Q: What is the starting design, and how does it sit on the target?

A: It is a nanobody, and its target is a desulfoferrodoxin ferrous iron-binding domain-containing protein from Candidatus Falkowbacteria.

Target sequence: MEPQKMKDIFNPNDLEKKHTPVIERLGGDKVLVRVGIIPHVMEEAHYIESIELYCNKALIEKKGLKSGMPAEAEFTVVELKEEDVLMARETCNLHGYWESI

Starting nanobody: QVQLQESGGGLVQAGGSLRLSCAKSGRTFSNIIMGWFRQAPGKEREFVAAISSNSGFTNYADSVKGRFTILRDKGMNTAYLQMNSLEPEDTAVYYCAARELSGGKLSDEVFWGQGTQVTVSS

Computed backbone of the complex, before any changes:
């Protein structure tokens, strides 16, 4: 399944803002992924089902979420280096599969 | 105050390569997205490529994918656009743009450079 991507990061629409994961390096090995640039709702009928983190194209971990949880997940990337390329993906139960910027 | 300065434009034969540079000066951003846009005569400005300093994420317009590569300096103040396999249709004024991503929020303000001309002759 091919993920959806924000097309113009300088003029995103509301759907893109709510579904594009945002990656924050917290320092050391710790990485936070939030969905999205604008926080996504986490309601029983509409929520983020999972967040995936990739490092240099390799999947680190996929974390499942449930309604009522914050739309975010923290990951540990062993020996995370400044030059490592991080990418995240998320699945929304209503709006599909999305990839980070 | 934020300023962007492009360089590296010029005239090149079809099939050739150029590397554009964009240097940002002024206020330090905690996290920056830098990108390139282009505008050909009589056309609207179009997105070319962008890179984020935090994740290293890159995105490209379909028309340049596989031919252009966006890179950044570790200092987060310089972005590069390596343009390979240039075609006459790539002829345009290329603009650098920067936008702050702070605390997971994308700033409403976009900073633009003055543009650098790229001309690809057949």
């Amino acid at each position: 399944m091919e993920p959806q991507k924000m097309k113009d990061i300088f003029n995103p629409n509301d759907l893109e803002k709510k579904h594009t994961p945002v990656i924050e390096r917290l320092g050391g090995d710790k990485v936070l992924v939030r969905v999205g640039i604008i926080p996504h709702v986490m309601e029983e009928a509409h929520y983020i089902e999972s967040i995936e983190l990739y490092c240099n194209k390799a999947l680190i971990e996929k974390k499942g979420l449930k309604s009522g949880m914050p739309a975010e997940a923290e990951f540990t990337v062993v020996e995370l280096k400044e030059e490592d390329v991080l990418m995240a993906r998320e699945t929304c139960n209503l709006h599909g599969y999305w990839e980070s910027i | 105050q934020v300023q962007l300065q492009e360089s590296g434009g010029g005239l090149v034969q079809a099939g050739g390569s150029l590397r554009l540079s964009c240097a940002k000066s002024g206020r330090t951003f905690s996290n920056i997205i830098m990108g390139w846009f282009r505008q050909a005569p009589g056309k609207e400005r179009e997105f070319v490529a962008a890179i984020s300093s935090n994740s290293g994420f890159t995105n490209y317009a379909d028309s340049v994918k596989g031919r252009f590569t966006i890179l950044r300096d570790k200092g987060m103040n310089t972005a590069y656009l390596q343009m390979n396999s240039l075609e006459p249709e790539d002829t345009a004024v290329y603009y650098c743009a920067a936008r702050e991503l702070s605390g997971g929020k994308l700033s409403d303000e976009v900073f633009w450079g003055q543009g650098t001309q790229v001309t690809v002759s057949s």

All structures and outcomes here are computed, not measured. Numbering runs sequentially along each chain rather than by an antibody scheme. At the start, the nanobody has no reliably predicted position on the target.

Q: Consider p.Ala97Asp, at the base of the binder's CDR3. Does it raise, lower or preserve binding?

A: It is predicted to preserve it, roughly. A methyl group becomes a carboxylate, but neither version docks convincingly, so there are no contacts to compare. The starting design stays.

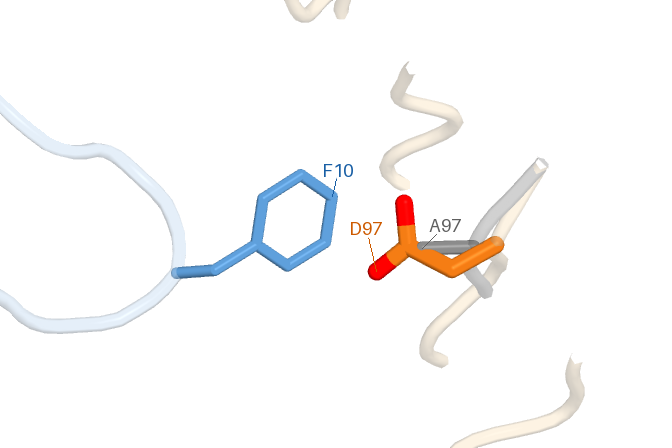
The p.Ala97Asp edit near target Phe10, with the old side chain gray, the new one orange and target residues blue. Here and below, any dashes link polar atoms that lie close in one sampled model; only those that persist from model to model count as bonds in the text.

Q: Would the p.Ser55Trp variant, in CDR2, be a stronger or a weaker candidate?

A: Neither; it is modelled as about equivalent. Tryptophan offers far more surface to bury than serine, yet the placement remains uncertain, and the edit is not kept.

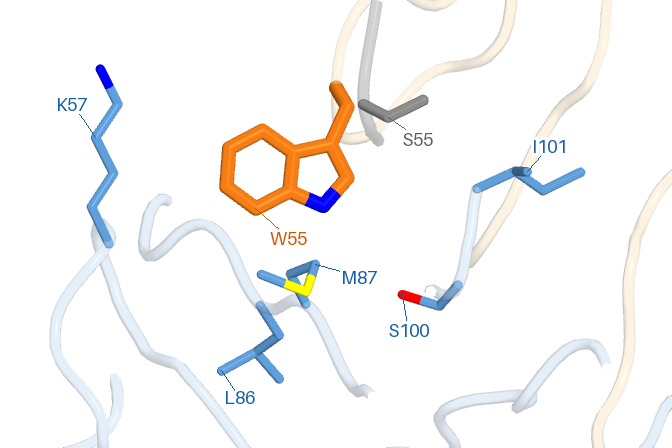
The p.Ser55Trp edit near target Leu86, Met87 and Ile101, with the old binder laid onto the new pose.

Q: Is p.Ser55Asn bad news for binding?

A: No, neither good nor bad in the prediction. Asparagine's amide can donate and accept hydrogen bonds, but no dependable partner emerges. Ser55 remains.

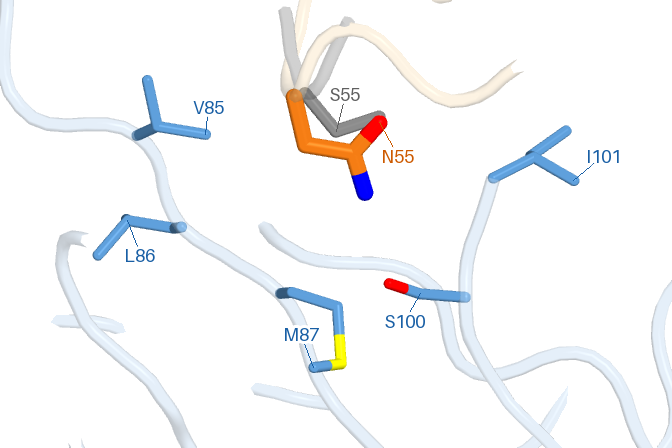
The p.Ser55Asn edit near target Val85, Leu86 and Ile101, with the old binder laid onto the new pose.

Q: Consider p.Ser55Tyr. What does it do to binding?

A: Predicted binding stays about level, so serine stays too. Combining a ring with a hydroxyl settles the nanobody no better than tryptophan or asparagine does.

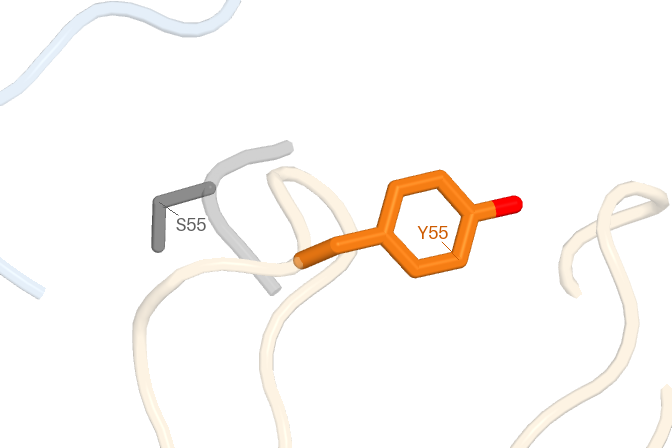
The p.Ser55Tyr edit, with the old binder laid onto the new pose and no target residue close enough to draw.

Q: Would p.Asn54Phe, next door in CDR2, make a stronger or a weaker candidate?

A: Neither, it seems from the prediction. Trading a polar amide for an aromatic ring leaves the docking unresolved, and the edit is dropped.

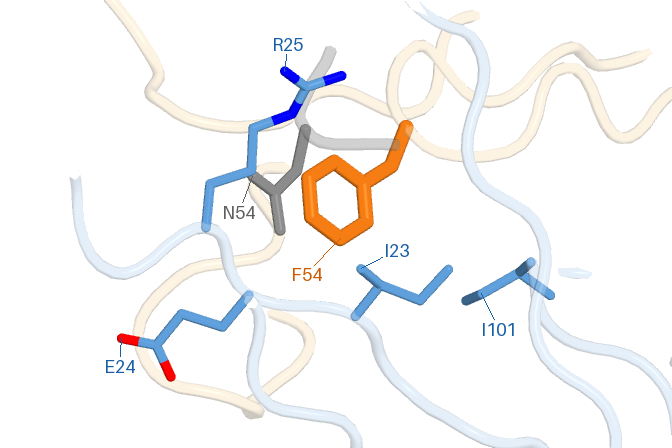
The p.Asn54Phe edit with target Ile23, Glu24, Arg25 and Ile101.

Q: Is p.Ser52Leu, also in CDR2, bad news?

A: No, its computed effect is about neutral. Leucine replaces a small hydroxyl with a larger nonpolar group, without producing a trustworthy interface. Ser52 is retained.

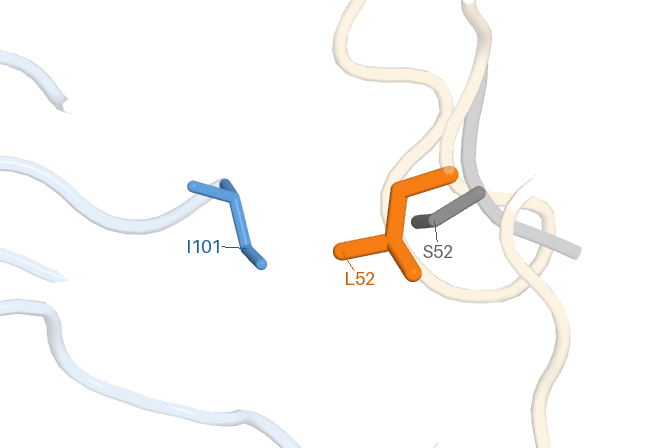
The p.Ser52Leu edit beside target Ile101.

Q: Consider p.Ile33Tyr, in CDR1. Does binding rise, fall or hold?

A: It is expected to hold, so the starting design stands. With neither version securely placed, the tie says little about which side chain this position prefers.

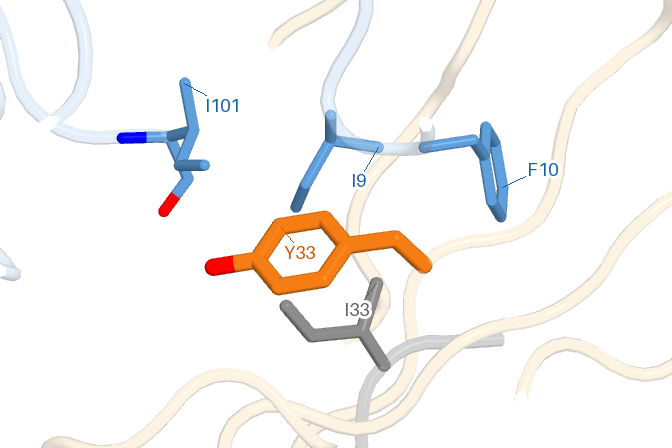
The p.Ile33Tyr edit with target Ile9, Phe10 and Ile101.

Q: Would the p.Asn54Leu variant be stronger or weaker?

A: Stronger, the prediction suggests, and it becomes the best design so far. The nanobody now takes a definite position, with its Leu54 against Ile23 on a target strand. Pairing these nonpolar side chains plausibly provides a foothold. Phenylalanine does not achieve that, so shape may matter along with hydrophobicity.

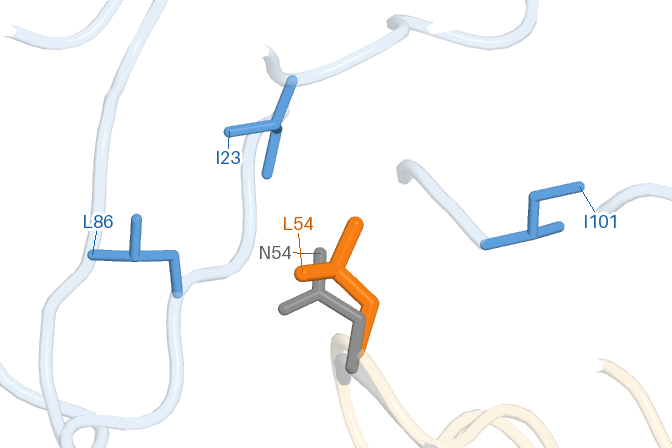
The p.Asn54Leu edit near target Ile23, Leu86 and Ile101, with the old binder laid onto the new pose.

Q: Is p.Phe57Leu, in CDR2, bad news for that design?

A: Yes, predicted binding is weaker. The binder's Phe57 rests against target Lys5 and Ile101, and with leucine the placement becomes uncertain again. In this arrangement, the flat ring may cover those residues better than a branched chain does. Phe57 stays.

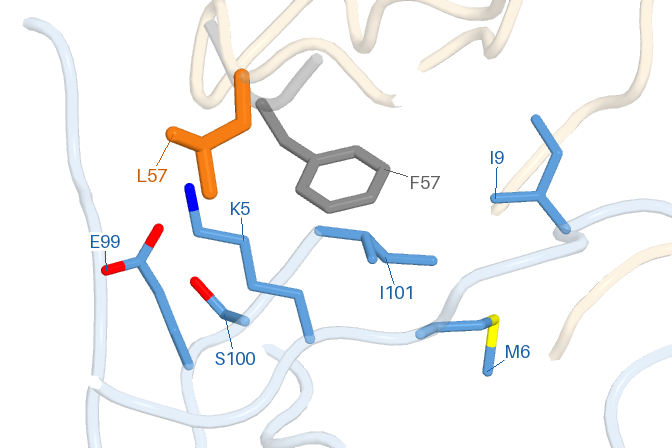
The p.Phe57Leu variant laid onto the earlier design's pose, near target Lys5, Ile9 and Ile101.

Q: Consider p.Phe57Asp together with p.Gly104Ala, in CDR3. Do they raise, lower or preserve binding?

A: They lower it in the prediction and are discarded. Phe57 had lain against target Lys5 and Ile101, while Gly104 only grazed target Val22 and Arg34; now no reliable docking remains. Replacing the ring with a charge could be costly, as could restricting glycine's flexibility, but the two effects cannot be separated.

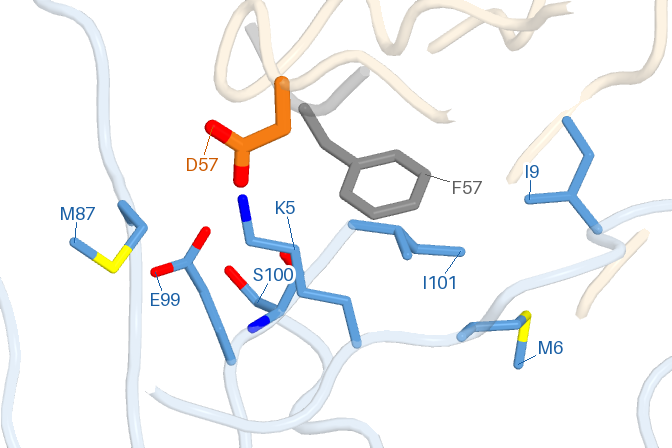
The p.Phe57Asp edit near target Lys5, Ile9 and Ile101, with the variant laid onto the earlier design's pose.

Q: Would the p.Leu54Val variant be a stronger or a weaker candidate?

A: Neither; it is computed to be roughly equivalent. The shorter valine gives up target Ile23 and only brushes Val85 and Leu86. Elsewhere, the binder's framework Phe47 gains contact with target Asp8, and its Leu101 with target Ile101, which may compensate. Leu54 is kept.

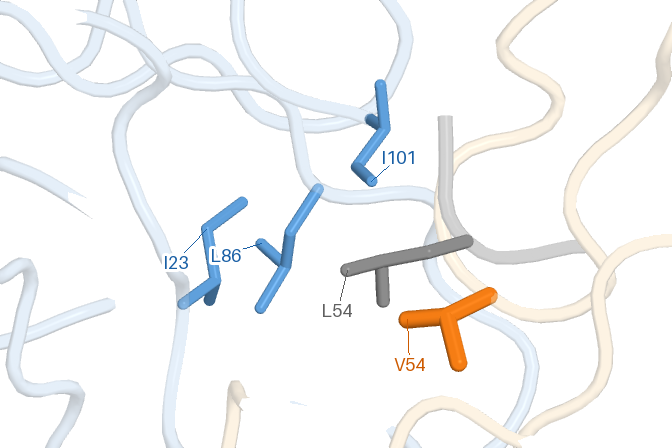
The p.Leu54Val edit with target Ile23, Leu86 and Ile101.

Q: Is p.Leu54Phe with p.Leu106Gln, in CDR3, bad news?

A: Yes, the pair is predicted to weaken binding and is not carried forward. Leu54 had met target Ile23, and Leu106 had lightly touched target Ile9 and Ile37. The variant has no settled position. A bulkier residue at 54 or a polar one at 106 might disturb these nonpolar contacts, but neither can be singled out.

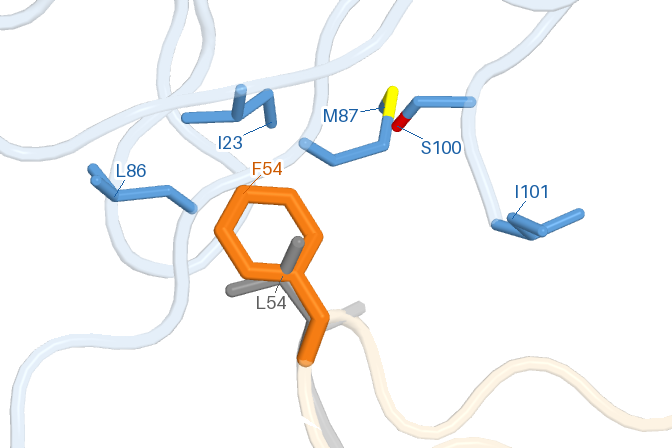
The p.Leu54Phe edit near target Ile23, Leu86 and Ile101, with the variant laid onto the earlier design's pose.

Q: Consider p.Arg99Ser, in CDR3. Does it raise, lower or preserve binding?

A: It raises predicted binding greatly, giving a new best design so far. Arg99 had lain against target Phe10 and hydrogen-bonded to the backbone of target Ile9. Serine keeps only the Phe10 contact, and the binder's Gly103 also loses a backbone hydrogen bond to target Arg34.

In exchange, framework Phe37 reaches target Asp8, and Phe47 reaches Lys7 and Asp8. Removing the long, charged arginine probably lets this target loop settle against the framework, a fit apparently worth more than the lost bonds.

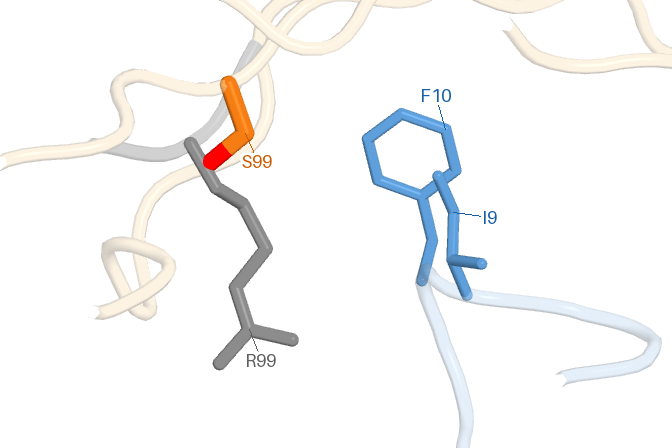
The p.Arg99Ser edit with target Ile9 and Phe10.

Q: Would the p.Ile33Met variant be stronger or weaker?

A: Much weaker, by prediction, so Ile33 stays. It sits against target Ile9 and Phe10, and with methionine the docking is no longer dependable. Both are nonpolar, but the longer, more flexible methionine may support that loop less well than compact isoleucine.

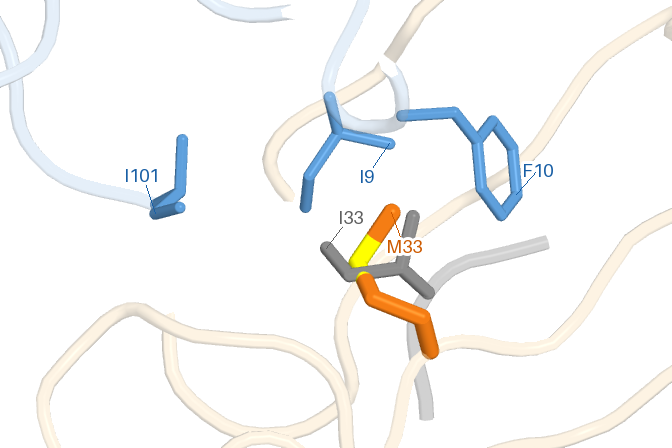
The p.Ile33Met edit with target Ile9, Phe10 and Ile101.

Q: Is p.Gly103Arg, in CDR3, bad news?

A: Yes, very bad news for predicted binding, and glycine is retained. Gly103 skims target Val22, Ile23 and Glu24, while the arginine variant finds no convincing position. Despite the nearby glutamate, there may be no room for a long side chain, or the loop may need glycine's backbone freedom.

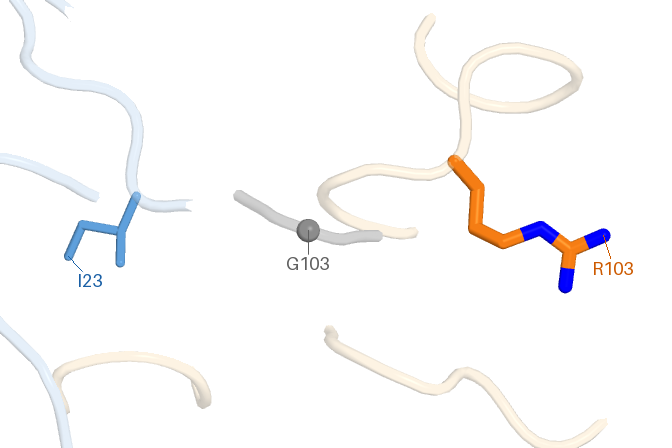
The p.Gly103Arg variant laid onto the earlier design's pose, beside target Ile23.

Q: Consider p.Ile33Leu. What happens to binding?

A: It falls in the prediction, though less than with methionine. Leucine still touches target Ile9 and Phe10, but the binder's Phe37 and Phe47 lose their contacts with the target's Lys7–Asp8 stretch. Moving the side chain's branch point may nudge the loop away from the framework. Isoleucine stays.

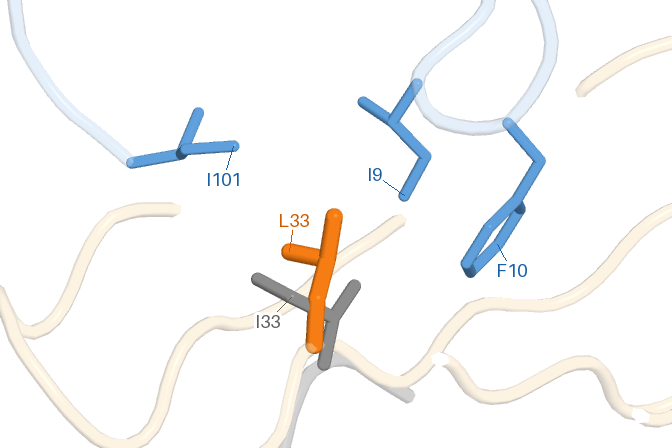
The p.Ile33Leu edit with target Ile9, Phe10 and Ile101.

Q: Would the p.Phe57Val variant be a stronger or a weaker candidate?

A: Far weaker, the modelling suggests, and it is set aside. Phe57 now spans target Lys5, Ile9 and Ile101, and with valine the placement loses its certainty. Like leucine, valine seems a poor substitute for the ring in this arrangement.

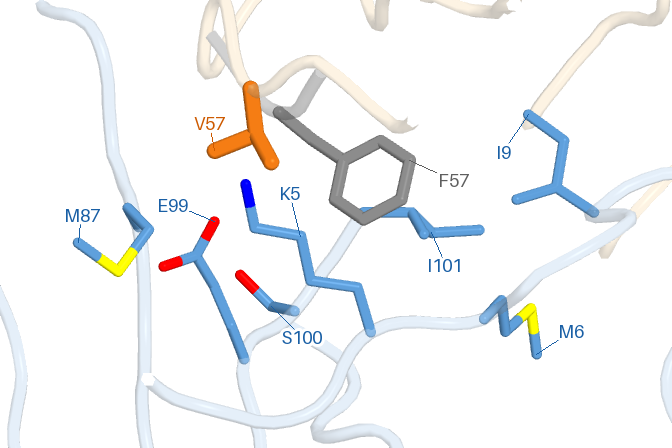
The p.Phe57Val variant laid onto the earlier design's pose, near target Lys5, Ile9 and Ile101.

Q: Is p.Leu54Asn together with p.Phe57Asn bad news?

A: No, it is predicted to be very good news, and this becomes the best design so far. The nanobody shifts. Leu54 had shared a backbone hydrogen bond with target Leu86. Asn54 instead lies against target Glu24 and Arg25, hydrogen-bonding to Arg25 through both its backbone and its side chain. Asn57 keeps only Ile101 of the ring's former partners.

The binder's Asn31 and Ser52 gain hydrogen bonds to the backbones of target Ile23 and Ile101, respectively. Its Phe47 moves from target Lys7 to Ile9, while its Ile33 leaves Ile9 and its Phe37 leaves Asp8. Small polar residues may let CDR2 reseat against exposed target backbone, though neither edit can be credited alone.

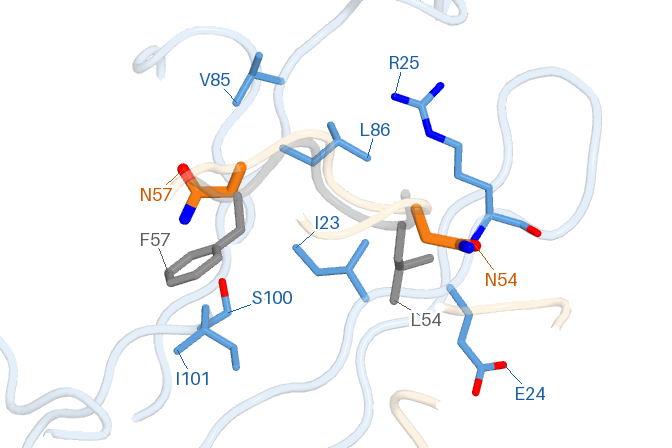
The p.Leu54Asn and p.Phe57Asn edits near target Glu24, Arg25, Leu86 and Ile101, with the old binder laid onto the new pose.

Q: Consider p.Gly56Asp, in CDR2. Does it raise, lower or preserve binding?

A: It sharply lowers predicted binding and is rejected. Gly56 just grazes target Val85, and with aspartate no reliable docking survives. The turn may depend on glycine, or the added charge may be unwelcome near Val85 and the target's acidic Asp84.

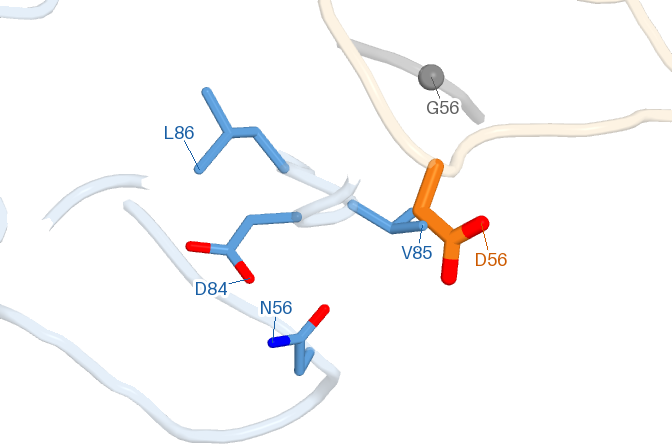
The p.Gly56Asp variant laid onto the earlier design's pose, near target Asp84, Val85 and Leu86.

Q: Which design is best overall?

A: The one carrying p.Phe57Asn and p.Arg99Ser, with position 54 back at its original asparagine. It has a confidently modelled interface and far better predicted binding than the start.

Final nanobody: QVQLQESGGGLVQAGGSLRLSCAKSGRTFSNIIMGWFRQAPGKEREFVAAISSNSGNTNYADSVKGRFTILRDKGMNTAYLQMNSLEPEDTAVYYCAASELSGGKLSDEVFWGQGTQVTVSS

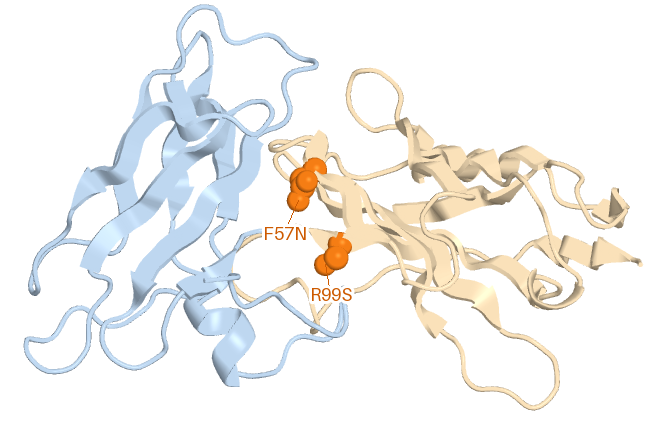
The whole final complex, with the target pale blue, the binder pale orange and the side chains that differ from the start as orange spheres.

Q: What does this target want from a binder?

A: The predictions favor a snug, mostly nonpolar seat for the target's loop around Phe10. The binder's Ile33, Phe37, Ala97, Ser99, Leu106 and Val110 surround that ring, while Phe47 meets target Ile9. Isoleucine is preferred over leucine or methionine at 33, and small serine over arginine at 99.

Around that seat, they favor small polar side chains and bonds to the target's backbone. Binder Asn31 bonds to Ile23, Asn54 to Arg25, and Ser52 and Asn59 to Ile101, against which Asn57 also rests. The main chain of binder Ser55 pairs with target Leu86, and those of Gly103 and Gly104 with target Ile37. Binder Asp108 adds a salt bridge to Lys17 on a target helix.

They disfavor replacing the binder's Gly56 with aspartate or Gly103 with arginine, and putting leucine or valine at 57. Preferences at 54 and 57 appear to depend on context: leucine and phenylalanine serve one arrangement, but the predictions favor the shifted one with asparagine at both.